# Fitting a minibinder to an OmpH family protein

How can a small protein grip a helical surface where hydrophobic side chains lie among charged and polar ones? It has to cover the greasy patches without stranding polar groups away from water. The target here is an OmpH family outer membrane protein from Aeromonadales, and the binder has three helices and 64 residues.

Target sequence: MLKKLLLASAISMALISTPTYAADAAAAGKTEQAAKKSATNIAVVNLRLIMAELPQAKAESEAMQKEFGPRSEELQKIQQEGAKLEAELQKSQGDKATELQRKLAKLKADYDLKGQALQEDSQKRQREAEMKLGKLIQTAIDRIAKERGIELVVRGESVVFASDAVDISEEVIARASKLKPAKKENKDSKK

Starting binder: SRRERAEKAIEEAEKFEEELEELQREVEESKGNFAASIKARSKLFRALIEGNFEYRFILAFASA

Structure prediction before any mutation:
């Protein structure tokens, strides 16, 4: 608003007055700081770098590995049993071969069912993790942009050149790493 | 050195994407053979589940 400019300009002409000078110095400092914010109106982020260093991404990865690792191991055991039965089938004839074929068919059905379920469940969980991580990063960017007067943040992959001075990726990592994950956990986890 | 670690992780994620594409092709090509299909799918599940979720996160943001 222009009201503070009137106060600052009038007092600046009276630089020999100590109380007025202190007010003019504060106004001049405010003007200089605003000009610096204007000079850094655009920032760049490298989303891949941020994701590679974000501790919440590692935490999500570890949680997902714990959640799905045992189911992946179960599928490996079924695959190994199937390979064993198939080798036995190649040496077998008559009723024994028929029995082994029936066992293999059951094993295939079990593998297909569990494999499809694991794939679907892990994909859903990954989409949930990606959304959570994306919100953390967006929140950090929004806060940094508001604090610094940044009006536009672009992805580094979309620019031909950006100096290190406009790259806020490291600050985004630092700020996002201190944020709490999304709060949707209380719907089913309360049980 | 954080930047160097991140750039290396990004390179490894891109290499992992190539590996995933190869495994997915192997799964598709093996559809007519039960043993080959299960072996190919098991390799793909291992790649997806047992240690590389971080690379998948990096790749997800690259393709958006």

All structures and outcomes come from computational prediction of the interface, not from measurement. Each round makes swaps in the current lead, initially the starting binder. Residues belong to the binder unless assigned to the target.

## Round 1: Ala6→Arg / Glu14→Tyr

What do two bulkier side chains do on helix 1?

Result: The variant underperforms in silico. In the lead, Ala6 sits against target Leu49 and Glu53, and Glu14 forms a salt bridge with target Arg48. The variant cannot be placed reliably, so crowding and lost charge pairing are only possible causes.

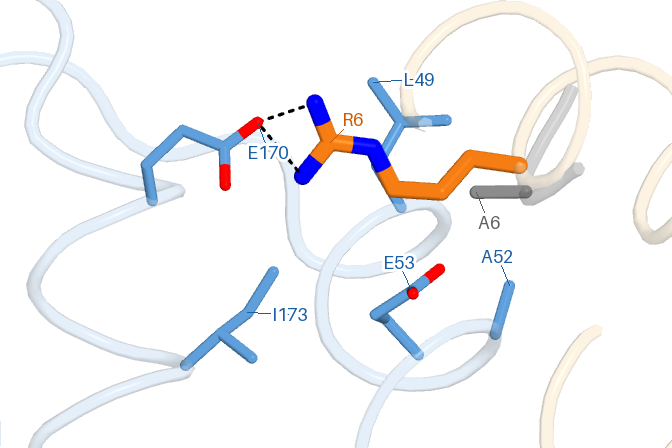
Ala6→Arg near target Leu49 and Glu53, with the old side chain gray, the new one orange and target residues blue. The close-ups each come from a single predicted structure, whose polar contacts are dashed; the description keeps to bonds found in a majority of the models.

## Round 2: Gly51→Asn / Ala60→Leu

What follows from enlarging a loop glycine and a helix 3 alanine?

Result: Computed binding goes down. Gly51 has no steady partner, while Ala60 rests on target Glu130. With no dependable pose for the variant, contacts cannot explain the loss.

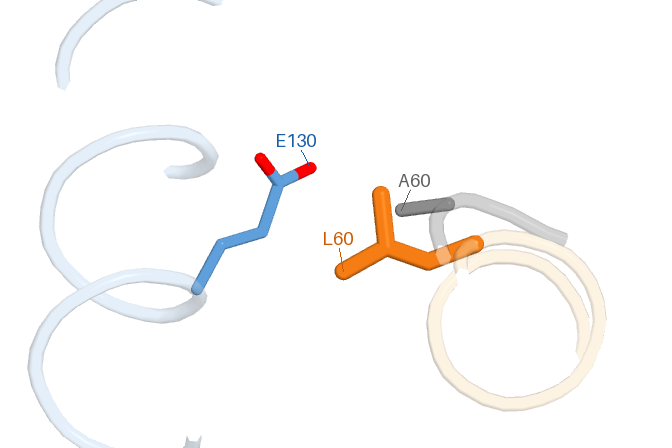
Ala60→Leu beside target Glu130.

## Round 3: Glu14→Asp / Ile49→Phe

How do a shorter acid on helix 1 and a ring on helix 2 fare?

Result: The modelled interaction gets much stronger, making this the current lead. Asp14 keeps the salt bridge to target Arg48. Where Ile49 meets target Phe68 and Ser72, Phe49 spans target Ser72, Leu118 and Ser122 and adds a backbone hydrogen bond with target Gln65. Nearby Phe53 picks up target Phe68. The ring plausibly fills the space better, though neither swap is tested alone.

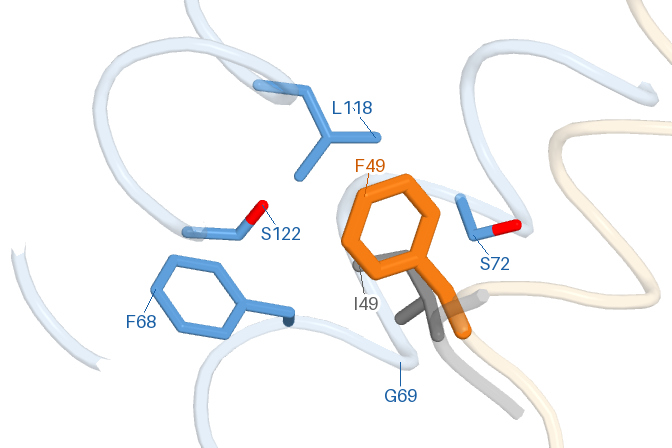
Ile49→Phe among target Phe68, Ser72, Leu118 and Ser122.

## Round 4: Leu20→Met / Arg56→Phe / Ala60→Gln

What if helix 1 takes a methionine, and helix 3 a ring and an amide?

Result: Computed binding goes down sharply. Phe56 loses arginine's hydrogen bond to target Gln126, and Ser63 loses its backbone bond with target Arg155. Phe56 and Gln60 both reach target Leu6, and Met20 grazes target Leu2, apparently without compensating.

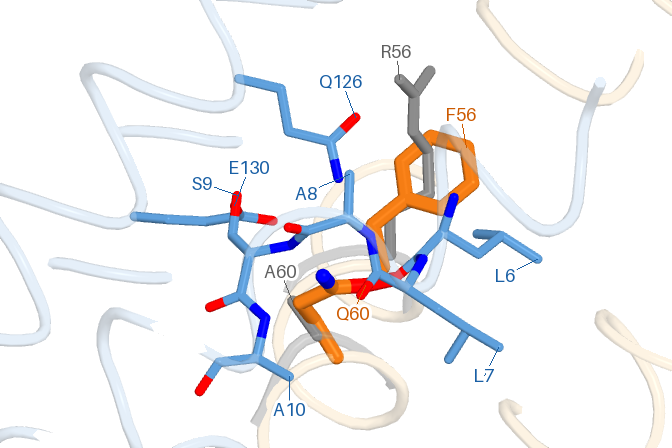
Arg56→Phe / Ala60→Gln near target Leu6, Ser9, Gln126 and Glu130.

## Round 5: Glu21→Asp / Ala35→Gly / Phe61→Tyr

Does it matter if side chains shrink on helices 1 and 2 while helix 3 gains a hydroxyl?

Result: Computed binding is about level, and the lead stays. Position 21 still lacks a steady contact, and position 35 only brushes target Glu86. Tyr61 keeps target Leu47 and Met51, trading target Glu130 and Gly134 for a backbone hydrogen bond with target Arg48.

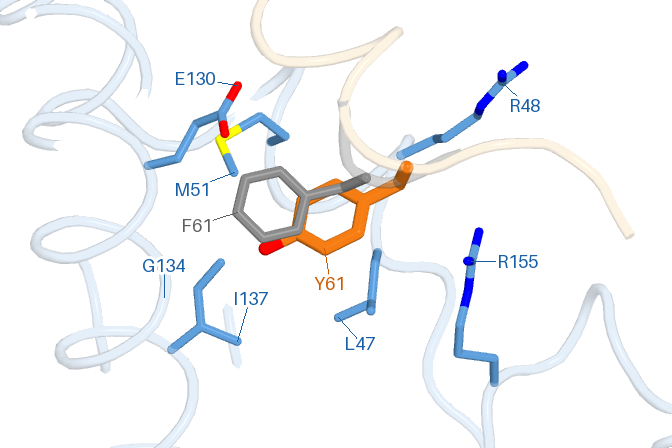
Phe61→Tyr among target Leu47, Arg48, Met51 and Gly134.

## Round 6: Ala35→Leu / Arg56→Gln / Ala62→Gly

What comes of a larger hydrophobe on helix 2 and two smaller residues on helix 3?

Result: This design outperforms the current lead in silico and replaces it. Leu35 lies against target Gly82 and Glu86, which alanine hardly reaches, and Phe45 gains target Leu118. Gln56 and Gly62 keep only glancing contact with target Gln126 and Arg48, respectively. Added helix 2 packing may outweigh those losses, but the credit belongs to the set.

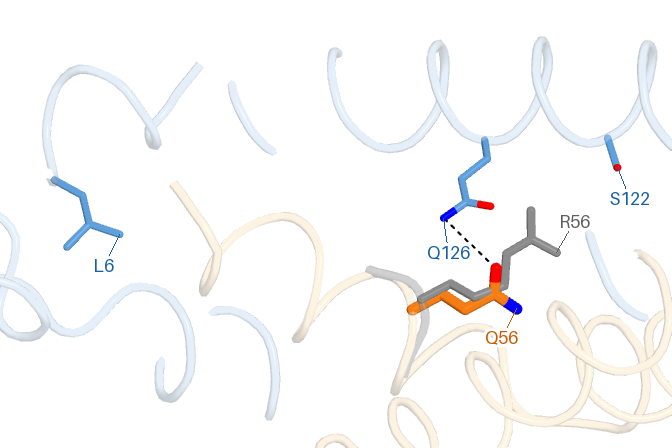
Arg56→Gln near target Ser122 and Gln126.

## Round 7: Ile10→Met / Arg46→Pro

How does the binder respond to methionine in helix 1 and proline in helix 2?

Result: The modelled interaction gets much weaker. Met10 still touches target Arg48 and Leu49, and Pro46 target Gln76. Elsewhere, Arg2 loses target Glu53 and Glu170, and Leu35 loses target Gly82. Proline lacks the backbone NH that a helix uses, so distortion is a reasonable suspect.

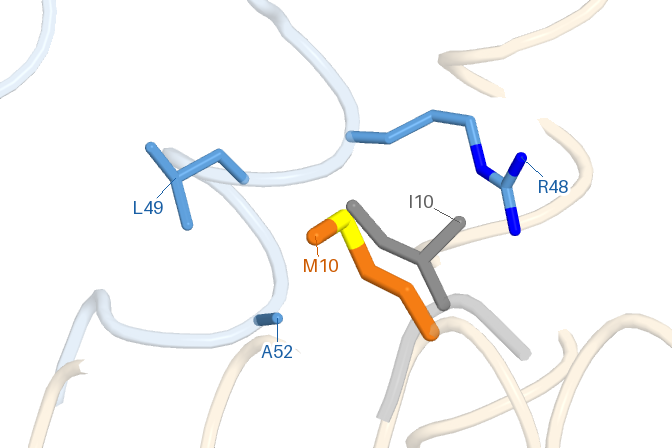
Ile10→Met beside target Arg48, Leu49 and Ala52.

## Round 8: Ala6→Asp / Lys39→Tyr / Phe57→Tyr

What about an acid on helix 1 and tyrosines on helices 2 and 3?

Result: The variant underperforms badly in silico and has no reliable pose. In the lead, Ala6 touches target Glu53, Lys39 touches target Gln79, and Phe57 nestles among target Met51, Met64, Ala129 and Leu133. Repulsion between acids or a buried hydroxyl could be responsible.

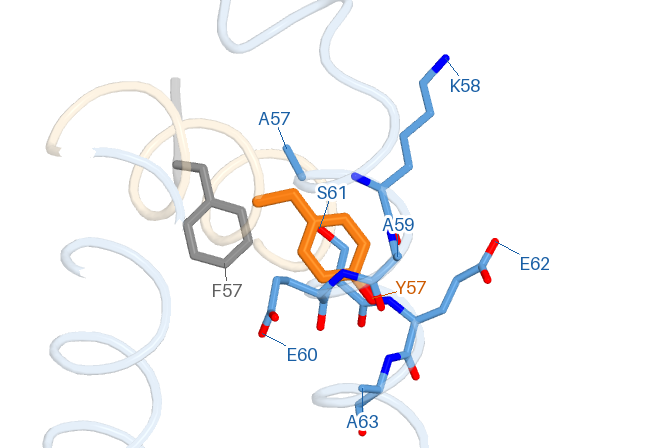
Phe57→Tyr, laid onto the earlier design's pose, near target Ala57, Glu60 and Ser61.

## Round 9: Ser42→Thr / Arg46→Lys

Do two conservative swaps on helix 2 shift the balance?

Result: The modelled interaction is essentially unchanged, so neither is kept. Thr42 preserves hydrogen bonding to target Tyr111 and adds contact with target Gln76 and Gln79. Lys46, like arginine, leans on target Gln76.

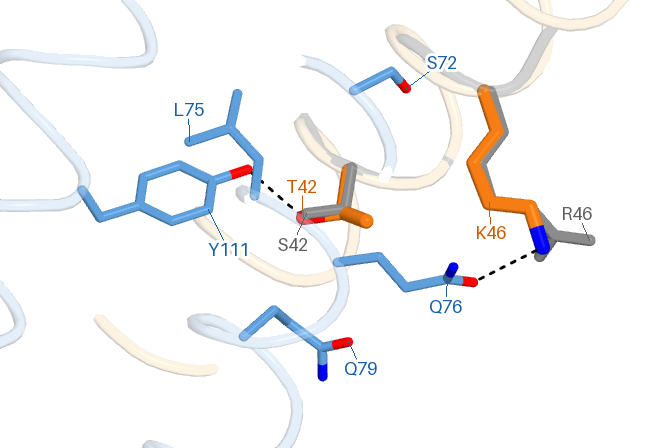
Ser42→Thr / Arg46→Lys near target Gln76, Gln79 and Tyr111.

## Round 10: Glu50→Gly / Glu54→Gln / Ala64→Gln

What happens when a loop and helix 3 each lose an acid and the tail gains an amide?

Result: Computed binding holds about steady, as does the lead. Gly50 still skims target Gln65. Gln54 hydrogen-bonds to the backbone of target Met51 and Ala52, and Gln64 engages target Arg155. Phe57 loses target Met51, perhaps offsetting these additions.

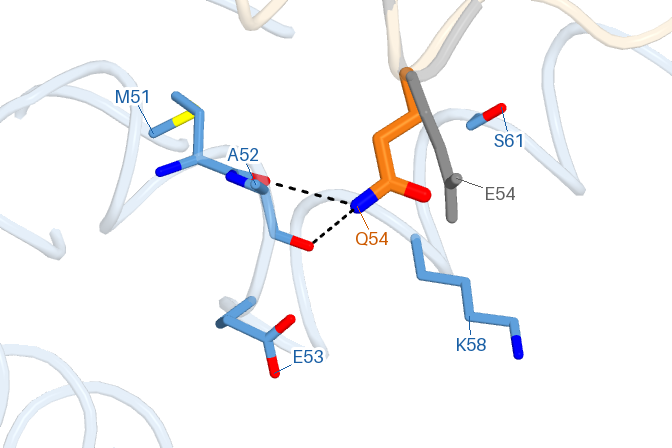
Glu54→Gln near target Met51, Ala52, Lys58 and Ser61.

## Round 11: Phe34→Arg / Glu50→Trp

Suppose helix 2 trades a ring for a charge, and the loop does the reverse?

Result: Computed binding goes far down, and the pose moves. Phe34 lies against target Leu107 and Lys108, whereas Arg34 finds no steady partner, possibly repelled by that lysine. Trp50 reaches target Gln65, Gly69 and Glu73, but Arg46 and Glu54 lose their contacts.

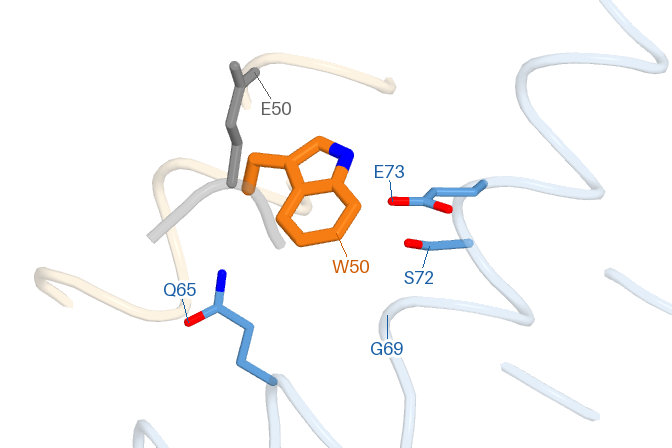
Glu50→Trp beside target Gln65, Gly69 and Glu73.

## Round 12: Ile38→Met / Phe45→Tyr

How does helix 2 take an unbranched hydrophobe and an added hydroxyl?

Result: The variant roughly ties in silico and is not adopted. Met38 keeps target Gln79 and Tyr111. Tyr45 keeps target Leu75 and Gly115 while exchanging target Leu118 for Tyr111 and Gln119, suggesting room for either ring.

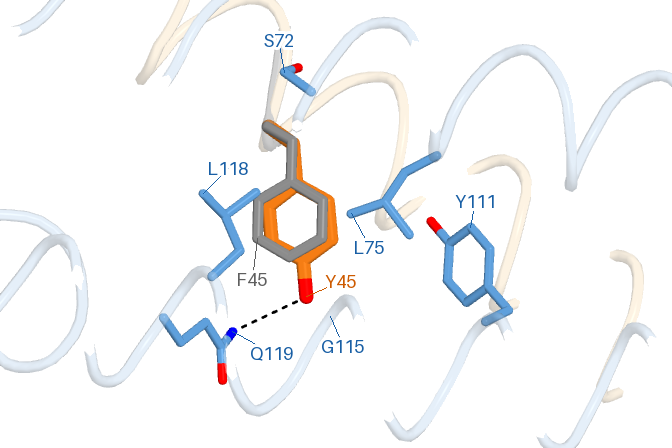
Phe45→Tyr among target Leu75, Tyr111, Gly115 and Gln119.

## Round 13: Ile38→Met / Ser42→Thr / Glu54→Gln

What do these earlier swaps on helices 2 and 3 do together?

Result: Computed binding scarcely moves, and the lead stands. Met38 adds target Leu107, while Thr42 and Gln54 repeat their extra contacts. The contacts do not explain why no gain follows.

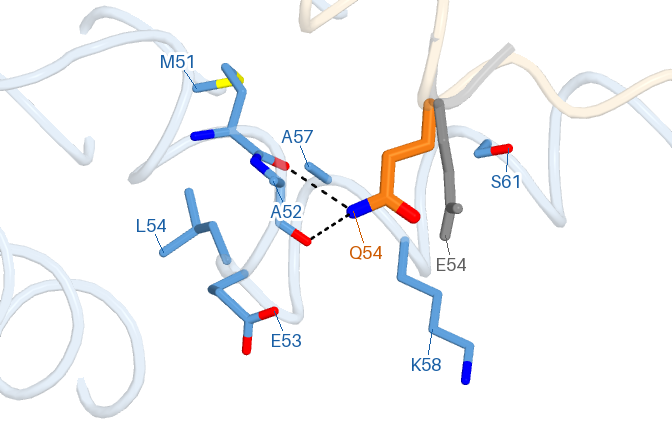
Glu54→Gln beside target Met51, Ala52 and Lys58.

## Round 14: Arg2→Met / Ala6→Lys / Asp14→Glu

What if a positive charge moves along helix 1 and an acid lengthens?

Result: The modelled interaction gets far weaker. Met2 cannot keep arginine's salt bridge to target Glu170, and Lys6 leaves target Glu53 to pair with target Asp164 and Asp167. Glu14 loses target Arg48. Since glutamate makes that bridge in the starting binder, a displaced helix seems likelier than a problem of length.

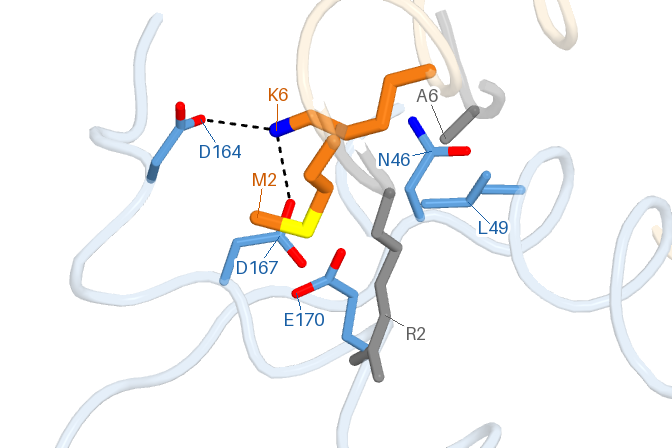
Arg2→Met / Ala6→Lys near target Leu49, Asp164, Asp167 and Glu170, with the old binder laid onto the new pose.

## Round 15: Lys39→Phe / Arg41→Glu / Ile58→Val

How do a ring and a charge reversal on helix 2 combine with a smaller hydrophobe on helix 3?

Result: The design underperforms by a wide margin in silico, with no trustworthy pose. In the lead, Lys39 meets target Gln79, Arg41 pairs with target Asp112, and Ile58 covers target Arg48, Met51 and Ala52. Glu41 may repel that aspartate, though the other swaps could contribute.

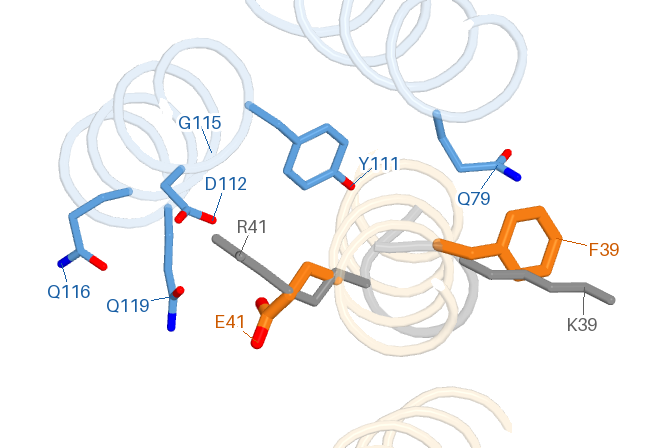
Lys39→Phe / Arg41→Glu, laid onto the earlier design's pose, near target Gln79, Tyr111 and Asp112.

## What this target wants

The best design comes from round 6 and far outperforms the start in silico. It carries Glu14→Asp / Ala35→Leu / Ile49→Phe / Arg56→Gln / Ala62→Gly, and its interface is confidently predicted.

Final binder: SRRERAEKAIEEADKFEEELEELQREVEESKGNFLASIKARSKLFRALFEGNFEYQFILAFGSA

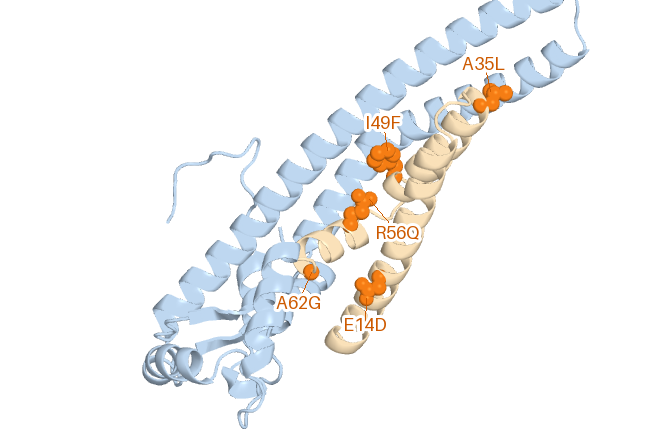
The final complex, with the target pale blue, the binder pale orange and side chains that differ from the start as orange spheres.

The predictions favor a long hydrophobic face: rings at binder positions 34, 45, 49, 53, 57 and 61, supported by Ile10, Leu35, Ile38 and Ile58. Around it they favor matched charges, with Arg2, Arg5 and Arg41 facing target Glu170, Glu53 and Asp112, and Asp14 facing target Arg48. A small hydroxyl residue at position 42 suits target Tyr111.

Mild swaps at positions 38, 42, 45, 54 and 61 appear tolerated without predicted gain. Because swaps come in groups, the warnings are inferences: avoid charged replacements for Ala6, larger residues at Ala60, proline within helix 2, added polarity at Phe34 or Phe57, and removing or reversing the paired charges.